Engineer: The target is a DUF721 domain-containing protein from Sagittula, or one domain of it: MDVSAATTMPDLRPSRLARQVRQDLWRALKSVKGFSPVVQIDFTAEGLTVTAGGRVEGRVPHGLESRIQEVLDDPARRLRWANCARRDR

The starting minibinder is: MSEILRELLEMVIEILREYLKDNGSEPDFTIRIREKGPSDKESYQFDIYKSLEPNKVKVQLYVYRNGTPVSFLEPGATYDVEELLEILEALL

Predicted starting complex, target first:
């Protein structure tokens, strides 16, 4: 990845979570030309680590990492992701 | 088939169905799911790239066990989306 940020999530269905994160990352970063999303899910003892970001054509725009971190830390998005990726469904 | 792999295949099928409906407006992307643990590690990487040909995509699906790659799909191959959906649905 040319740029990335990370967050933690509870023990959720990882592929469902990854799809949700990718969709929101793509929507939030539509204006970044040449951006190709990458989402990585790693299992931990406490749940999951989500590393999100991507590849960028040319120079990485200033502040892009912070924009990605804002997406990952947004409480409304995180709640929707957790609900969509809950294991008990 | 492992639960993680089944979930990944279901997600790929959903994405491809969306691609058929919306004429593939989403960009290229990669999803990786990696285990961090003491036992046999499985990791999965799914890449999708748009093709210049209508209704076709390039797809790579990598499955790793203890660092040894196993692949369900020919790396870098171009597939007709409807044919690929049939292949993937047959695996489930």

Where do they meet?

Analyst: Binder residues 30 to 34 pair, backbone to backbone, with the target strand from Pro37 to Phe43. The binder's first helix and following loop face a target stretch bearing Arg13, Arg16, Arg19, Arg22 and Trp26. All structures and outcomes here are computed, with no experimental confirmation.

Engineer: Call the best design so far the parent. Does the L8Y, E14Q mutant bind more tightly?

Analyst: No, it is predicted to bind less tightly. Binder helix position 14 loses its charge and its salt bridges to target Arg16 and Arg19, while Tyr8 only grazes target Phe43. The pose shifts, and either mutation could be responsible.

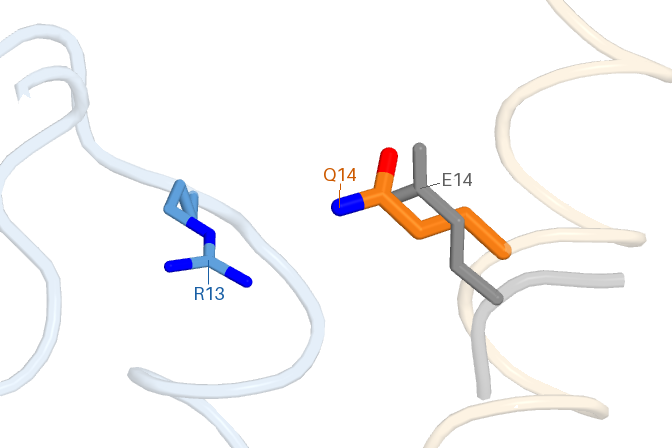
E14Q near target Arg13, with the old binder laid onto the new pose (old side chain gray, new orange, target residues blue). Throughout, dashed lines are the polar contacts of just the one model drawn; the text follows the consensus of the predictions, so the two can differ.

Engineer: What do E7R and E14Q do to binding?

Analyst: They weaken predicted binding sharply, leaving no reliable pose. Both remove helix acids that paired with target arginines, and Arg7 would plausibly repel target Arg13.

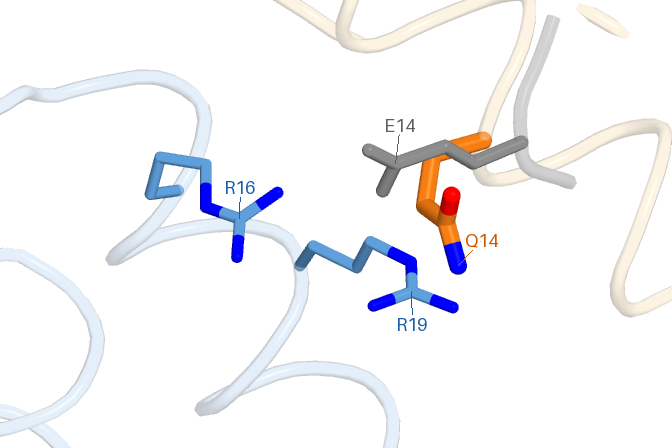
E14Q laid onto the parent's pose, with target Arg16 and Arg19.

Engineer: Do E26M, P27A and I31D leave binding unchanged?

Analyst: No, computed binding falls steeply, and the placement is uncertain. The binder's Glu26 paired with target Arg22, Pro27 rested on target Trp26, and Ile31 on target Ala18. Burying an aspartate there may be especially costly.

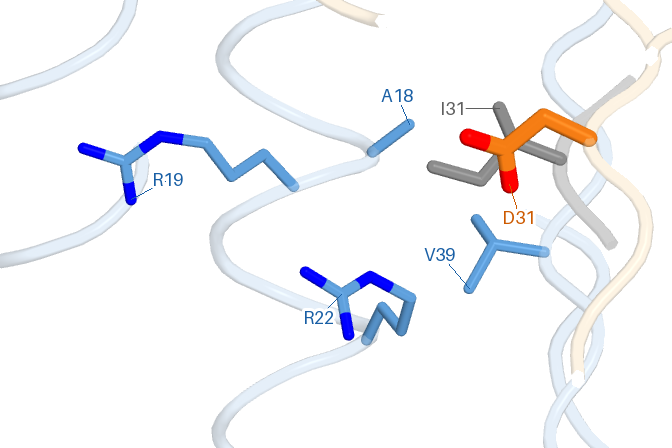
I31D with target Ala18, Arg19, Arg22 and Val39.

Engineer: Would the L8N, D28W mutant bind any differently?

Analyst: Yes, far more weakly in the prediction, with no trustworthy pose. Binder Leu8 and Asp28 only brushed the target, so lost contacts explain little. A polar residue at 8 might unsettle the binder's own packing.

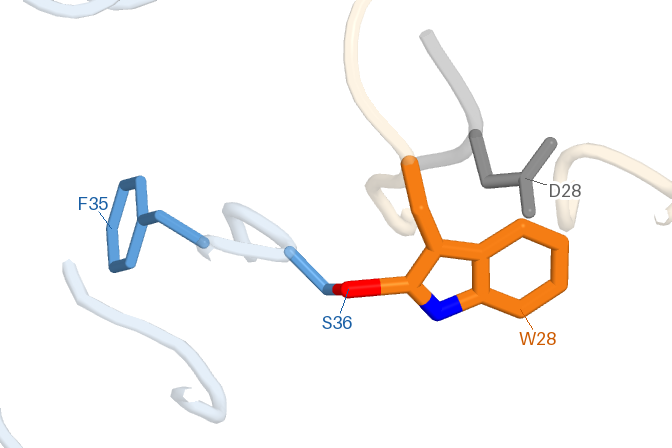
D28W with target Phe35 and Ser36.

Engineer: Does the I31V, R32I mutant lose affinity?

Analyst: No, it gains a great deal of predicted affinity and becomes the parent. Binder Val31 touches target Ala18 more lightly, while Ile32 keeps the backbone bonds to target Val39 and Ile41 and the packing on Gln40. Isoleucine suits strands and removes a positive charge near an arginine-rich target, which may help, but the two mutations aren't separated.

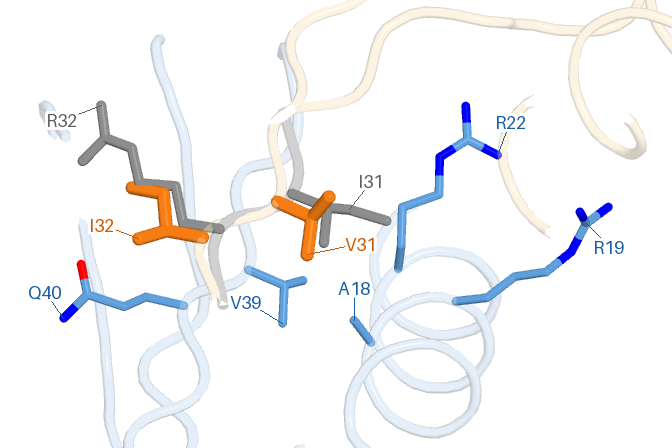
R32I and I31V with target Ala18, Val39 and Gln40.

Engineer: Does the L8K, E26P mutant bind more tightly than this parent?

Analyst: No, far less tightly by prediction, and no pose is dependable. Binder Leu8 and Glu26 made backbone hydrogen bonds with target Ser15 and Arg22. Lysine adds positive charge and proline constrains the loop, so either could interfere.

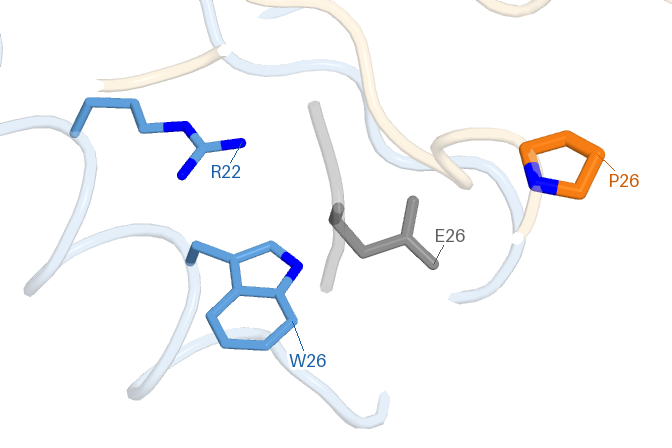
E26P laid onto the parent's pose, with target Arg22 and Trp26.

Engineer: What do M11H, E26N and Y49R do?

Analyst: They strengthen predicted binding, and all three carry forward. In the binder helix, His11 lies against target Arg22 as well as Arg19, and loop Asn26 retains the contacts with target Arg22 and Trp26. Binder Arg49, on the second strand, sits near target Arg55, so the gain comes despite neighboring like charges.

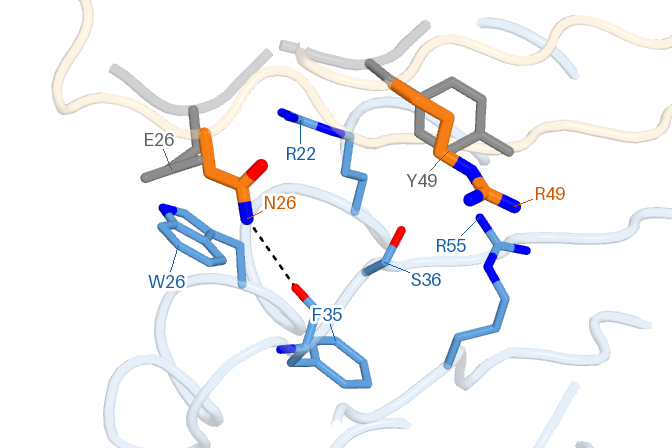
E26N and Y49R with target Arg22, Trp26 and Arg55.

Engineer: Do E7Q, T30F and I32L leave binding unchanged?

Analyst: No, modelled binding drops heavily, without a credible pose. Binder Gln7 cannot keep the salt bridge to target Arg13. Positions 30 and 32 also lose beta-branched side chains, which probably steady the strand pairing.

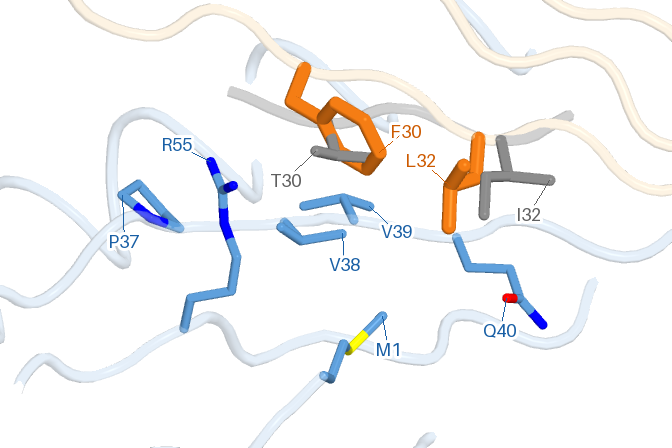
I32L and T30F with target Pro37, Val38, Val39 and Gln40.

Engineer: Would I4S with E35D bind differently?

Analyst: Yes, more weakly, as computed. Binder Ser4 hydrogen-bonds to target Ser15 but gives up isoleucine's packing on Pro14 and Phe43. The shorter Asp35 hardly reaches that phenylalanine. A polar bond seems a poor trade for this packing.

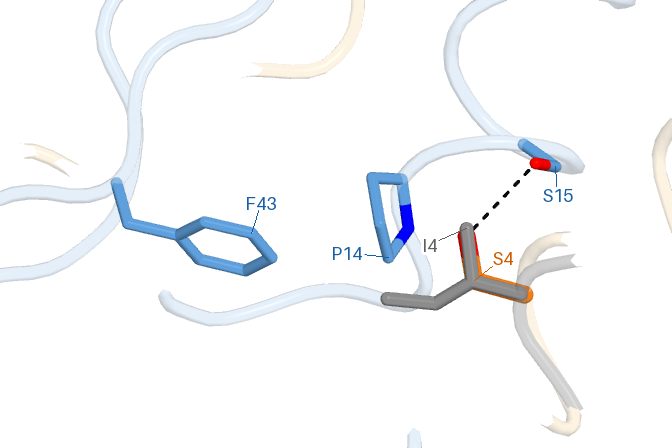
I4S with target Pro14, Ser15 and Phe43.

Engineer: Does the I32V, I33L, R49Y mutant lose affinity?

Analyst: Yes, much of its predicted affinity is lost. Yet binder Val32 preserves the strand pairing, Leu33 adds target Ile41 to its packing, and Tyr49 removes the like charge beside target Arg55. The contacts don't explain this one.

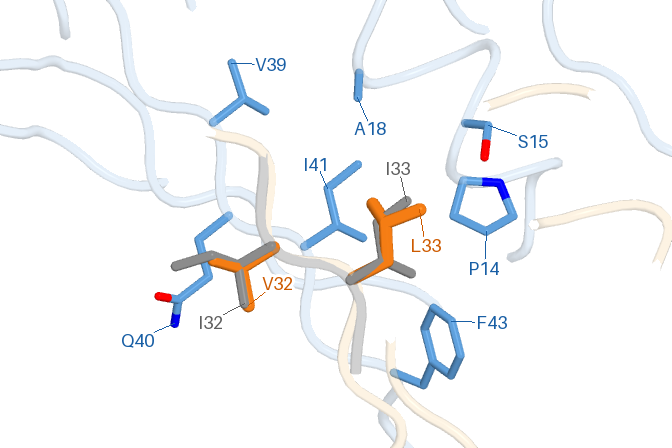
I33L and I32V with target Pro14, Ser15, Gln40 and Ile41.

Engineer: Does the N26G, R49V mutant bind more tightly?

Analyst: No, it is expected to bind less tightly. Neither new residue keeps a lasting contact. Binder position 26 releases target Arg22 and Trp26, and glycine may loosen the loop, although binder Pro27 now leans on that tryptophan.

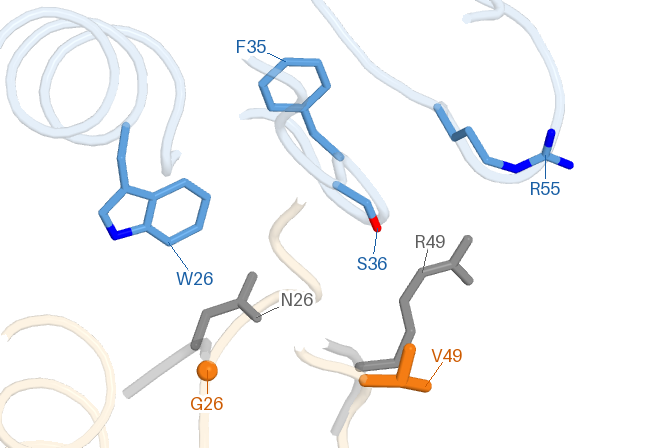
N26G and R49V with target Trp26 and Arg55.

Engineer: What do N26Y and E35L do?

Analyst: They greatly weaken computed binding. Binder Tyr26 lets go of target Arg22 and Trp26, while Leu35 moves from target Phe43 to Pro14, Ser15 and Ile41. The pose shifts, perhaps because leucine seeks that largely nonpolar patch.

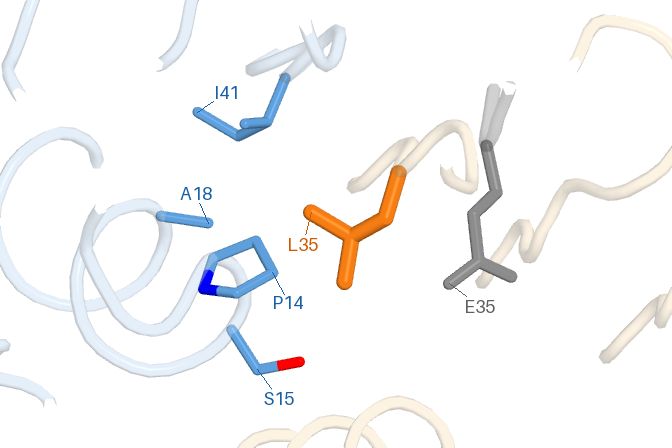
E35L with target Pro14, Ser15 and Ile41, the old binder laid onto the new pose.

Engineer: Do K36I and R49P leave binding unchanged?

Analyst: No, predicted binding goes far down. Binder loop residue 36 trades target Phe43 for Asp42, Pro49 leaves target Arg55, and the binder helix loses its hold on target Pro14. Proline lacks a backbone hydrogen-bond donor and may disrupt the binder's second strand.

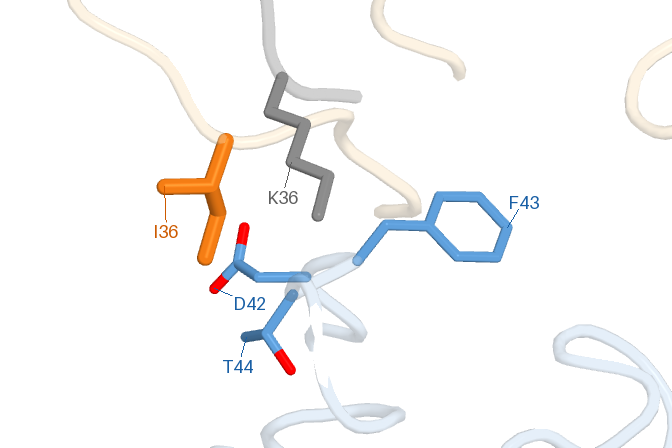
K36I with target Asp42, Phe43 and Thr44, the old binder laid onto the new pose.

Engineer: Would E14D with F29M bind differently?

Analyst: Yes, more strongly in the prediction, making this the parent. Binder Asp14 keeps the salt bridge to target Arg19 and also packs against it. Met29 stays on target Arg22 but leaves Pro37 and Val39. Its flexibility may let the neighbors settle, since binder Val31 now packs on target Ala18.

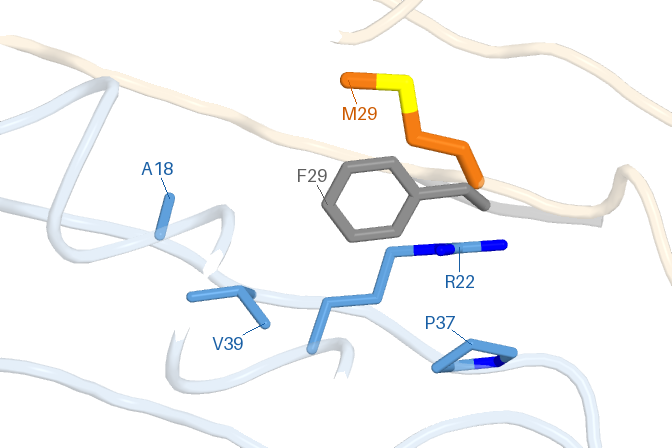
F29M with target Ala18, Arg22, Pro37 and Val39.

Engineer: Does the G24N, R34K mutant lose affinity?

Analyst: No, predicted affinity is about preserved, and the parent stays. Binder loop position 24 has no stable contact either way. Lys34 loses the salt bridge to target Asp42 but keeps the backbone bonds to Ile41 and Phe43, suggesting those matter more.

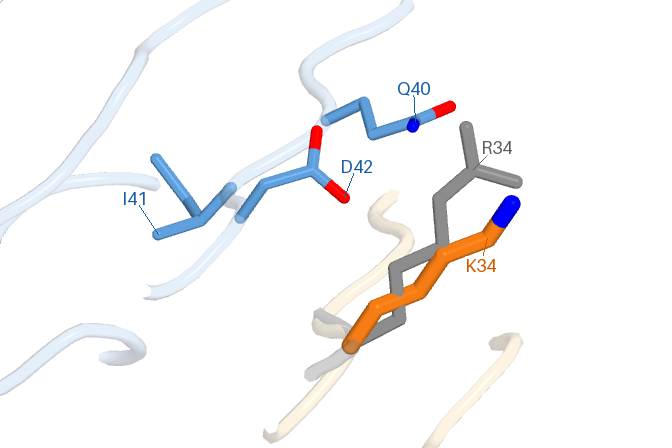
R34K with target Gln40, Ile41 and Asp42.

Engineer: Does the D14Y, K36M mutant bind more tightly?

Analyst: No, less tightly, as modelled. Binder Tyr14 still lies against target Arg19 but cannot form the salt bridge. Position 36 only skims target Phe43 before and after, so the missing charge at 14 is the likelier cause.

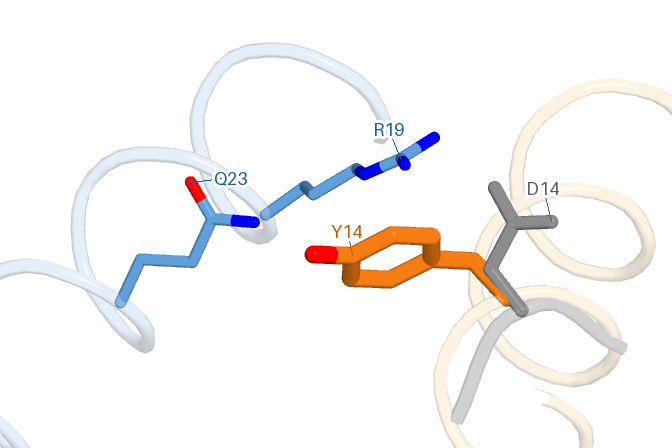
D14Y with target Arg19 and Gln23.

Engineer: What do G24N and M29F do?

Analyst: They weaken predicted binding. Binder Asn24 again stays clear of the target, and Phe29 packs on target Arg22 as methionine did, while binder Leu8 slips off target Ser15. Because G24N was tolerated alongside R34K, this hints at a preference for methionine at 29.

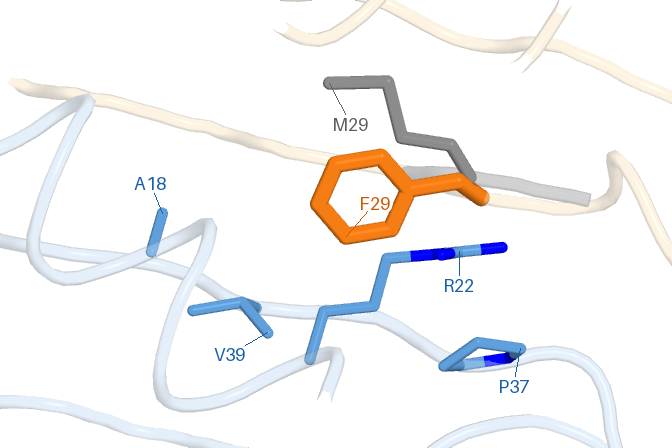
M29F with target Ala18, Arg22, Pro37 and Val39.

Engineer: Which design is best overall?

Analyst: The one carrying M11H, E14D, E26N, F29M, I31V, R32I and Y49R, predicted to bind far better than the start, with a confidently modelled interface: MSEILRELLEHVIDILREYLKDNGSNPDMTVIIREKGPSDKESYQFDIRKSLEPNKVKVQLYVYRNGTPVSFLEPGATYDVEELLEILEALL

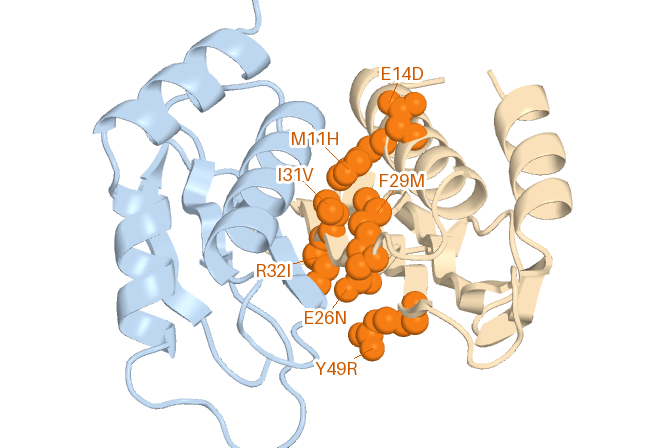
The final complex, target pale blue and binder pale orange, with side chains that differ from the start as orange spheres.

Engineer: So what does this target want from a binder?

Analyst: The predictions favor a strand paired along target Pro37 to Phe43, with beta-branched residues at binder positions 30 to 33, here Thr, Val, Ile and Ile. Arginine or lysine serves at 34.

On the binder helix, they favor acids at 7 and 14, facing target Arg13 and Arg19, and hydrophobic residues at 4 and 8, with Ile4 covering target Pro14 and Phe43. His11, Asn26 and Met29 suit the target surface around Arg19, Arg22 and Trp26. Binder Arg49 is accommodated despite target Arg55.

They disfavor removing the helix acids, burying charge at 31, putting glycine, proline or tyrosine at 26, and putting proline at 49. Since the mutations came in groups, each single-position preference remains an inference.